# Reading a nanobody interface, substitution by substitution

The target, a DUF1508 domain-containing protein from Bacteroidota: MKKPTYTIIEHEDGFNLRLLNENDELILGSTNYTTFKECEKFLATLKVHMCFQTNFCRTKNAKGKFGFEIRTCWDDLIAISNQYETRNEREEAMLEAFDSNKKAVFIYGKHPIQKPISLMHCA

The starting nanobody: EVQLQASGGGFVQPGGSLRLSCAASGYTFSRYSIGWFRQAPGKEREFVSAINLGSGGGTYYADSVKGRFTISRDNSKNTVYLQMNSLRAEDTATYYCAPFFPFFLEYGLDLEDYWGQGTQVTVSS

Folding the sequences together gives this model.
Amino acid sequence: MKKPTYTIIEHEDGFNLRLLNENDELILGSTNYTTFKECEKFLATLKVHMCFQTNFCRTKNAKGKFGFEIRTCWDDLIAISNQYETRNEREEAMLEAFDSNKKAVFIYGKHPIQKPISLMHCA
Amino acid sequence: EVQLQASGGGFVQPGGSLRLSCAASGYTFSRYSIGWFRQAPGKEREFVSAINLGSGGGTYYADSVKGRFTISRDNSKNTVYLQMNSLRAEDTATYYCAPFFPFFLEYGLDLEDYWGQGTQVTVSS
Repeated sequence: MKKPTYTIIEHEDGFNLRLLNENDELILGSTNYTTFKECEKFLATLKVHMCFQTNFCRTKNAKGKFGFEIRTCWDDLIAISNQYETRNEREEAMLEAFDSNKKAVFIYGKHPIQKPISLMHCA
Repeated sequence: EVQLQASGGGFVQPGGSLRLSCAASGYTFSRYSIGWFRQAPGKEREFVSAINLGSGGGTYYADSVKGRFTISRDNSKNTVYLQMNSLRAEDTATYYCAPFFPFFLEYGLDLEDYWGQGTQVTVSS
């Protein structure tokens, strides 16, 4: 049976953490870290913060998409969610994130999932 | 919130140089990879350069700026710099610095709300 995952992905230039649901869909992700150890330390920090609903901050961007952020008690942004078309989808995703944090298994993958950073452009 | 302030823009002739600065709070600086992006009037925003979080962090450049631009950081001043040499007319744009989340292009995320004010660079004869 497939479970949600905390996946550390080696970008060509660093390490990036993502929480994926049981269907391998993005729930939330981190900034890019130089070393695996730094990214692994971030995972521990993220999991602790996601134990508290008050660290989940709802967002709506300039294009009207709904999302959420994980923030510290000092209001520092530590992770950004996927973006959703409706408020209800965002609320379901927040519950899924909270639940997945408890159940997720850790994967370190060298999946061929990113372009080189130099080729990332806004469409 | 997340606040990155870009500065150092101006007018310059083709072939000239400018150094842009991206100032952050110490807390913001210590938590994010920092990227430079630019947008010319009527065009989509594009990636210019990035520097990863952590010591010994990698630096990355769009093909259009490789060999001409250099990104660096000064941890004592919580500032990222973009040294722009051999400037061309096509480098004319508003330049922005922002927290860099590399997955945003992969998943089609819009991160413009995390960008600070930009700084104008104009390269003309």

The site centered on target residues Gly29 to Thr34 and Leu77 to Ile80, bordered by charged residues including Asp13, Arg18, Lys63 and Glu69. All structures and binding effects here were predicted by computer, not measured in a laboratory.

Numbering runs sequentially along each chain, without an antibody scheme. Substituted residues belong to the nanobody, and the partners they touch belong to the target. Each mutant was compared with the parent sequence, the best design up to that point.

## CDR3 and its neighboring loops

The first mutant combined Tyr32 to Pro, Leu105 to Thr and Leu109 to Ile. Tyr32 had hydrogen-bonded to the backbone of target Leu77, Leu105 had rested on Met120 to Cys122, and Leu109 on Gln83. The substitutions appeared to impair predicted binding severely. No reliable pose emerged, leaving the cause unclear.

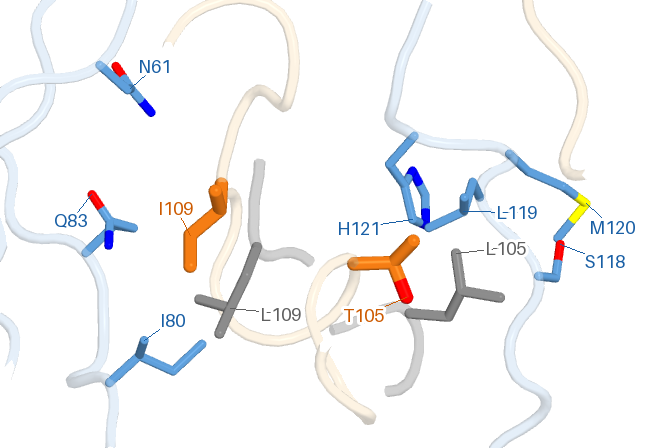
Leu109 to Ile and Leu105 to Thr near target Gln83 and Met120, with old side chains gray, new ones orange and target residues blue. The close-ups each come from a single predicted structure, whose polar contacts are dashed; the text counts only contacts that most of the models share.

Next came Ala50 to Val, Phe100 to Trp and Tyr107 to Leu. Ala50 had no steady partner, Phe100 lay against target Ile117, and Tyr107 against Leu26. This mutant's predicted affinity decreased. Val50 reached Leu119, Trp100 hydrogen-bonded to Asp13 and Leu107 added Asn82, but packing on Ile117 disappeared. New contacts did not guarantee a better fit.

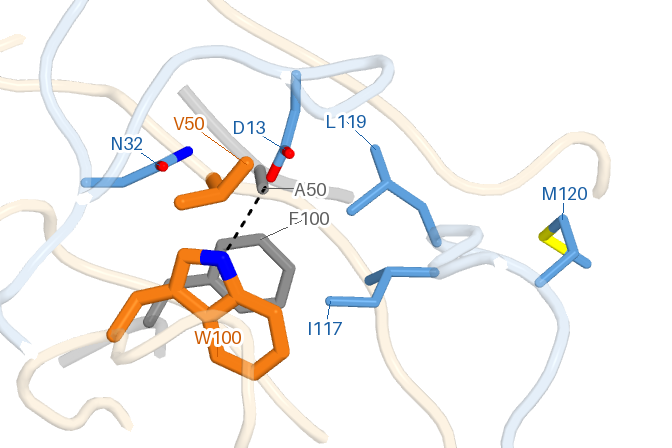
Phe100 to Trp and Ala50 to Val near target Asp13, Ile117 and Leu119.

Tyr32 to Ile and Leu109 to Phe changed the residues facing target Leu77 and Gln83. The modelled interaction was essentially unaffected, and the parent sequence stayed. Ile32 still touched Leu77 and Phe109 added Asn82, suggesting that the tyrosine's hydrogen bond was dispensable.

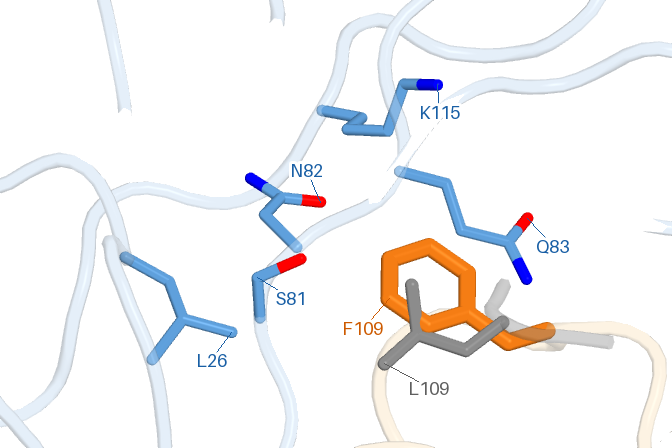
Leu109 to Phe beside target Asn82 and Gln83.

Arg31 to Ile, Gly58 to Lys and Phe100 to Asp followed. Arg31 had touched target Asp76, Gly58 nothing steadily, and Phe100 Ile117, with a backbone bond to Thr31. Predicted binding deteriorated. Ile31 and Lys58 made little contact. Asp100 hydrogen-bonded to Asn32 but sat near Asp13, where like charges probably repelled.

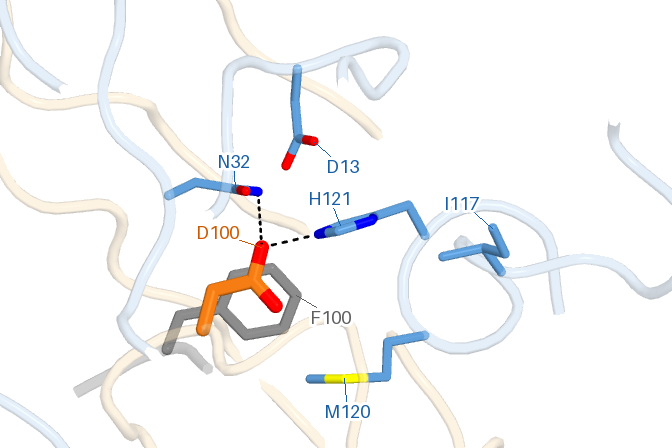
Phe100 to Asp near target Asp13 and Asn32.

## Polar contacts in CDR2 and CDR3

Asn52 to His was paired with Leu105 to Ala. Asn52 had hydrogen-bonded to target Asn32 and the Asp13 backbone, while Leu105 had lain along Met120 to Cys122. Per the model, the pair greatly impaired recognition. No dependable pose was found; histidine may have been unable to reproduce the small amide's bonding geometry.

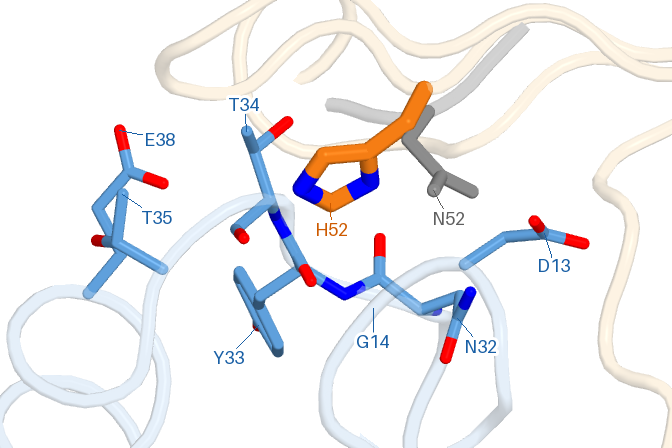
Asn52 to His, overlaid on the parent's pose, near target Asp13 and Asn32.

Asp110 to Gln and Tyr114 to Trp altered a salt bridge with target Lys63 and a hydrogen bond with Glu69, respectively. The pair appeared to weaken predicted binding sharply. The pose became uncertain, plausibly because glutamine lacks the charge and tryptophan the hydroxyl.

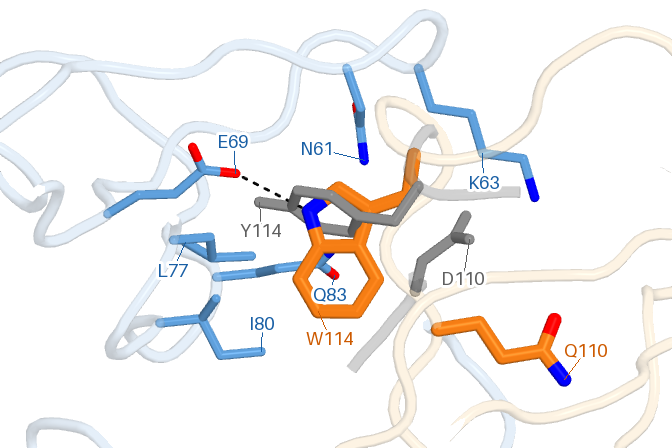
Tyr114 to Trp and Asp110 to Gln near target Lys63 and Glu69.

Another mutant joined Gly54 to Pro with Asp110 to Asn. Gly54 had grazed target Thr34 and Glu38, and Asp110 had paired with Lys63. Computed affinity fell steeply, again without a trustworthy pose. Asparagine keeps aspartate's shape without its charge, although proline could also have strained CDR2.

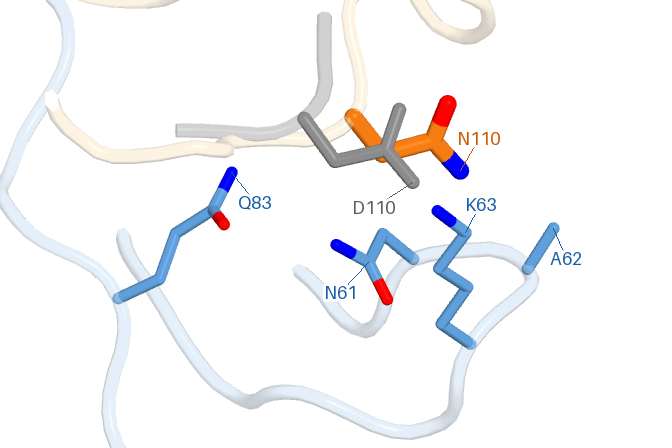
Asp110 to Asn, overlaid on the parent's pose, beside target Lys63 and Gln83.

## Around target Thr31 and Ile80

Tyr32 to Ile returned, now with Phe100 to Tyr, replacing residues that had touched target Leu77 and Ile117. The predicted interaction benefited, and this mutant became the parent sequence. Ile32 contacted both Thr31 and Leu77, Tyr100 kept the backbone bond to Thr31, and nanobody Leu53 gained a backbone bond with Asn32. A closer fit along this target loop may have been responsible.

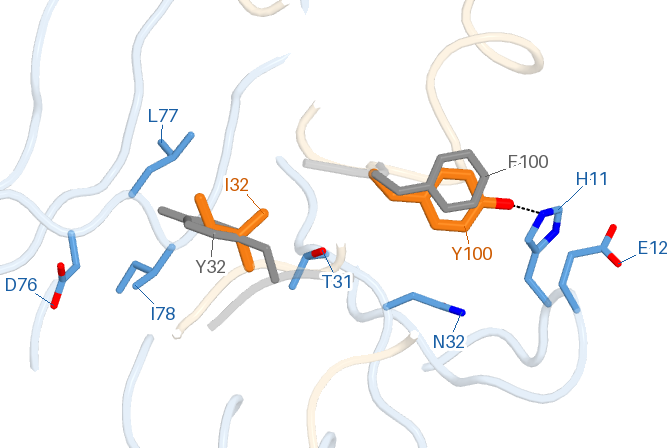
Phe100 to Tyr and Tyr32 to Ile near target Thr31, Asn32 and Leu77.

Phe103 to Trp, Asp110 to Tyr and Tyr114 to His came next. Phe103 had covered target Leu26, Gly29 and Ile80, Asp110 had paired with Lys63, and Tyr114 had touched Glu69 and Leu77. Modelled binding worsened. Trp103 added a bond to the Ser30 backbone and His114 still bonded to Glu69, but Tyr110 lost steady contact. The missing salt bridge and reduced packing at 114 probably outweighed any gain.

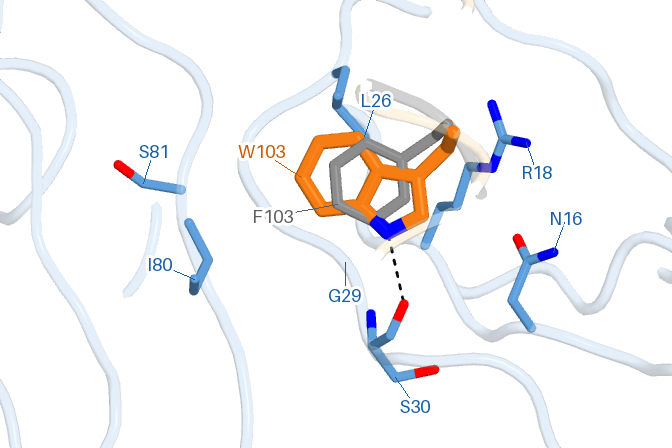
Phe103 to Trp among target Arg18, Leu26, Ser30 and Ile80.

Ser33 to Asp, Phe101 to Tyr and Leu111 to Met were then combined. Ser33 had lain against target Thr31 and Asn32, Phe101 against Ser30, Thr31, Leu77 and Ile80, and Leu111 against Ile80. Per the model, recognition was badly impaired. No credible pose remained, perhaps because burying a new charge or hydroxyl was costly.

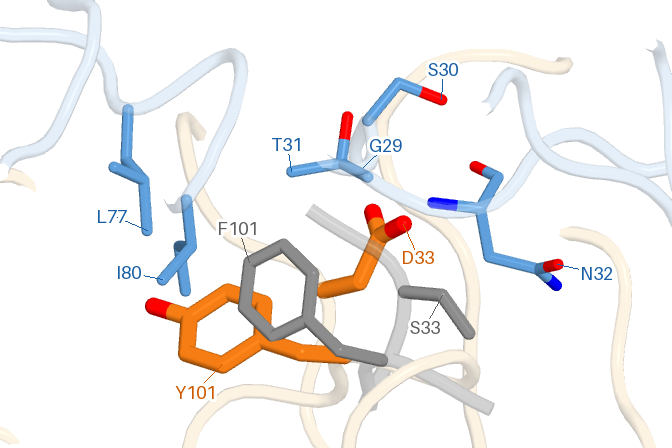
Phe101 to Tyr and Ser33 to Asp near target Thr31, Asn32 and Ile80.

The next substitutions were Arg31 to Thr, Leu53 to Pro and Leu105 to Trp. Arg31 had formed a salt bridge with target Asp76, Leu53 had made backbone bonds with Asn32 and Thr34, and Leu105 by then had no steady partner. The trio appeared to improve predicted binding and was carried forward. In a shifted pose, the nanobody's Thr31 bonded to the Leu77 backbone, Pro53 rested on target Thr31 and Tyr33, and Trp105 only brushed the target. Proline may have stiffened CDR2, but no substitution was isolated.

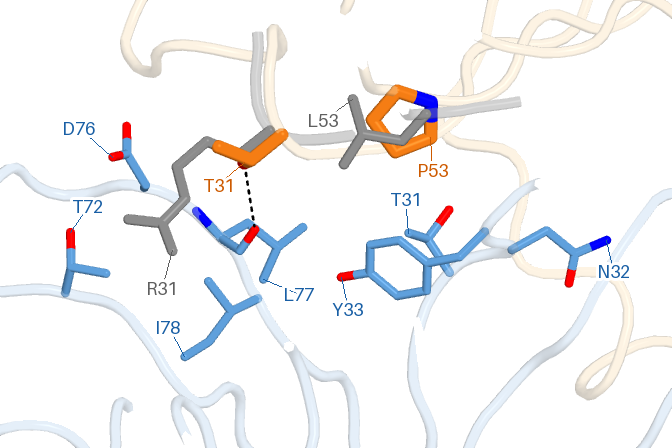
Leu53 to Pro and Arg31 to Thr near target Tyr33, Asp76 and Leu77.

## The flanks of the central patch

Phe103 to Gly, Glu112 to Ser and Tyr114 to Phe formed another mutant. Phe103 had touched target Arg18, Leu26, Gly29 and Ser30, Glu112 nothing steadily, and Tyr114 Glu69 and Ile80. Predicted affinity decreased drastically. Gly103 barely reached Arg18, Phe114 could not hydrogen-bond to Glu69, and nanobody Glu106 lost its salt bridge with Arg18. Removing the ring and the hydroxyl probably loosened CDR3.

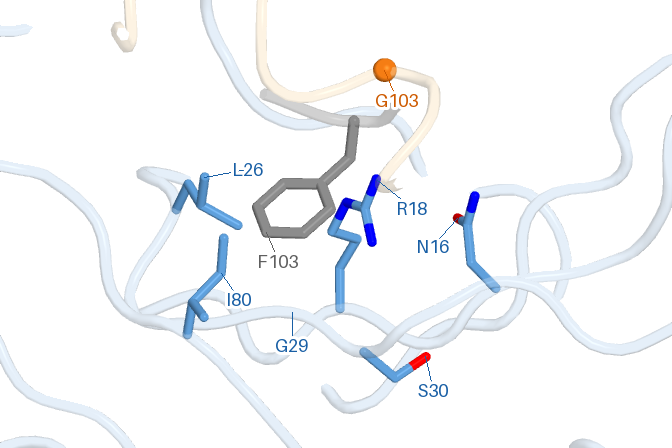
Phe103 to Gly facing target Arg18, Leu26 and Gly29.

Pro53 to Thr, Gly58 to Ser and Asp110 to Val changed residues that had touched target Thr31 and Tyr33, Thr34, and Lys63, respectively. The computed interaction suffered greatly. Thr53 and Ser58 both contacted Thr34, but Val110 merely grazed Asn61 and Lys63. Losing the salt bridge was again a likely contributor.

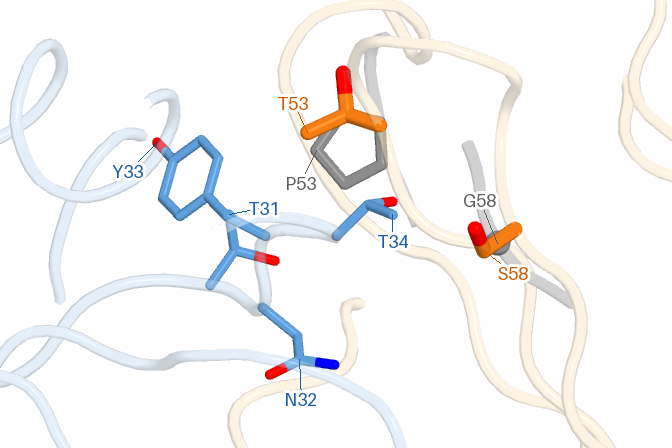
Pro53 to Thr and Gly58 to Ser beside target Tyr33 and Thr34.

Ser33 to Ala, Phe104 to Leu and Leu111 to Arg followed. Ser33 had hydrogen-bonded to target Thr31 and Asn32, Phe104 had rested on Ile80, and Leu111 had hardly touched it. Predicted binding improved, making this the parent sequence. Ala33 kept the backbone bond to Thr31, Leu104 stayed on Ile80, and Arg111 formed a salt bridge with Glu69. That charge pair was a plausible, though unisolated, source of the gain.

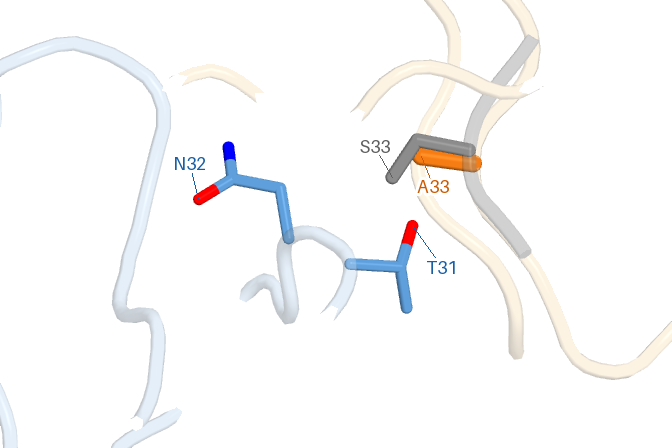
Ser33 to Ala beside target Thr31 and Asn32.

## Asn52 and the CDR3 aromatics

Asn52 to Gly, Phe101 to Ile and Glu106 to Asp were tried together. Asn52 had bonded to target Asp13, Asn32 and Thr34, Phe101 had spanned the patch from Ser30 to Ile80, and Glu106 had paired with Arg18. Per the model, recognition fell dramatically, with no convincing pose. Each replacement was smaller and may have fallen short of its partners.

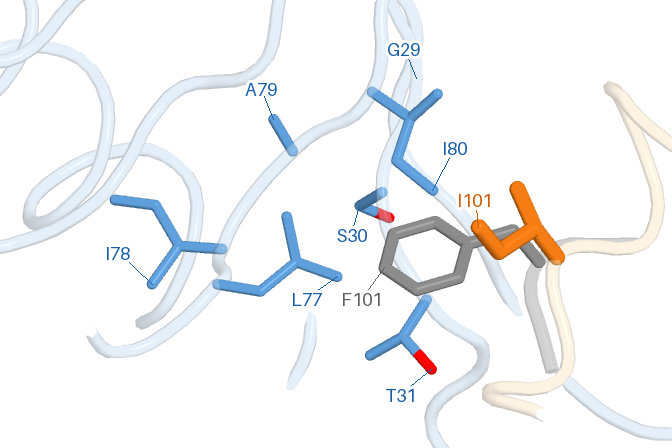
Phe101 to Ile, overlaid on the parent's pose, near target Thr31, Leu77 and Ile80.

Asn52 to Leu, Pro53 to Tyr and Phe103 to Glu altered the same hydrogen-bond network, a contact with target Tyr33, and the covering of Leu26, Gly29 and Ile80. They appeared to impair modelled binding heavily. Tyr53 stayed on Tyr33 and Glu103 gained a salt bridge with Arg18, but Leu52 made no hydrogen bonds. The new charge pair probably could not offset that loss while sitting beside hydrophobic residues.

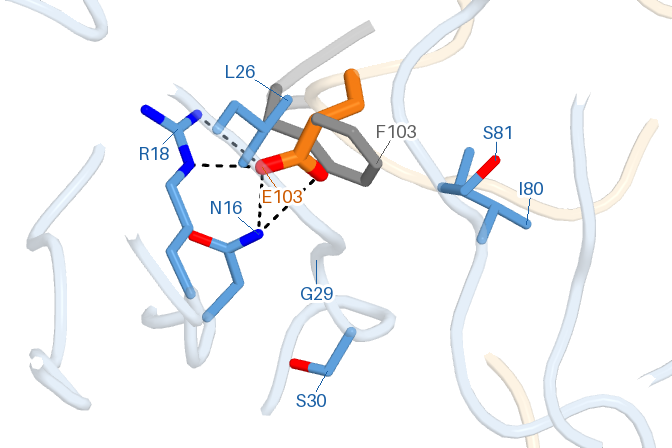
Phe103 to Glu near target Asn16, Arg18, Leu26 and Ile80.

Ile32 to His and Asn52 to Tyr replaced a contact with target Thr31 and the bonds to Asp13, Asn32 and Thr34. Predicted affinity plunged, and no pose could be trusted. Tyrosine presumably could not reproduce asparagine's network, though His32 may have contributed.

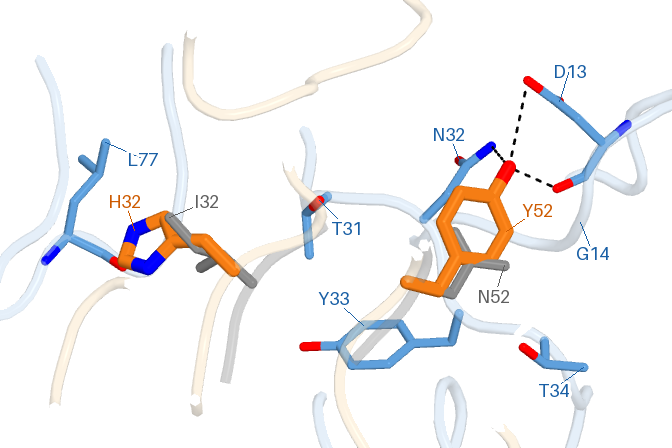
Asn52 to Tyr and Ile32 to His near target Asp13, Thr31 and Asn32.

Gly57 to Ala, Phe101 to Trp and Tyr107 to Trp were also combined. Gly57 had skimmed target Thr34, Phe101 had filled the central patch, and Tyr107 had touched Leu26 and Pro112. The predicted interaction suffered severely. Trp101 lost only Ala79, and Trp107 traded Pro112 for Arg18. These modest changes did not explain so large a drop.

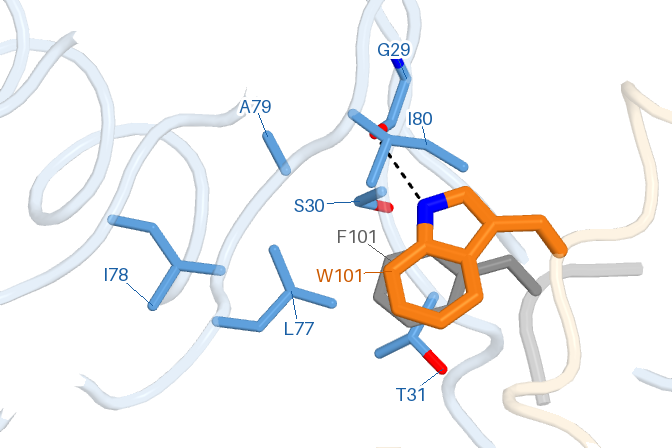
Phe101 to Trp among target Ser30, Thr31, Leu77 and Ile80.

## What the predictions favor

The best design carried Thr31, Ile32, Ala33, Pro53, Tyr100, Leu104, Trp105 and Arg111. It had a confidently modelled interface and was predicted to bind far better than the starting nanobody.

Its sequence: EVQLQASGGGFVQPGGSLRLSCAASGYTFSTIAIGWFRQAPGKEREFVSAINPGSGGGTYYADSVKGRFTISRDNSKNTVYLQMNSLRAEDTATYYCAPYFPFLWEYGLDREDYWGQGTQVTVSS

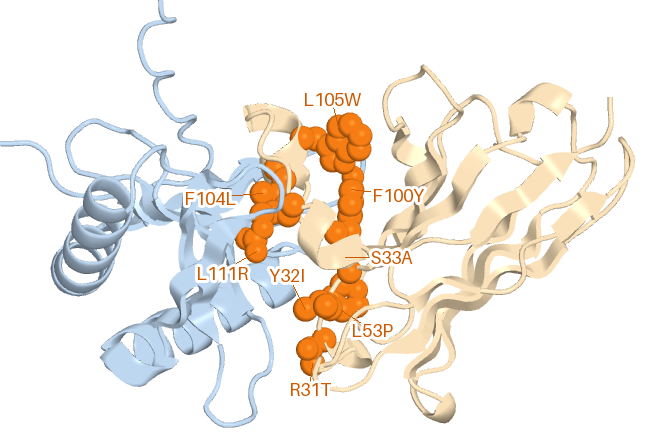
The final complex, with the target pale blue, the nanobody pale orange and side chains differing from the start as orange spheres.

Because substitutions came in groups, preferences at single positions remain inferences. The predictions favored a hydrophobic center, with nanobody Phe101 across target Ser30, Thr31, Leu77 and Ile80, Phe103 over Leu26 and Gly29, and Leu104 on Ile80. Along target Thr31 to Thr34, they favored compact Ile32, Ala33 and Pro53, with Asn52 supplying hydrogen bonds. Tyr100 suited this edge, bonding to Asp13 in the final model.

At the rim, they favored complementary polar groups: nanobody Glu106 for target Arg18, Asp110 for Lys63, and Arg111 and Tyr114 for Glu69. Every mutant that replaced Asn52, Phe101, Phe103, Tyr107, Asp110 or Tyr114 fared worse. The changes to avoid, by these predictions, were resizing the central rings, neutralizing Asp110, removing Asn52's amide, and placing negative charge near Asp13 or on the hydrophobic patch.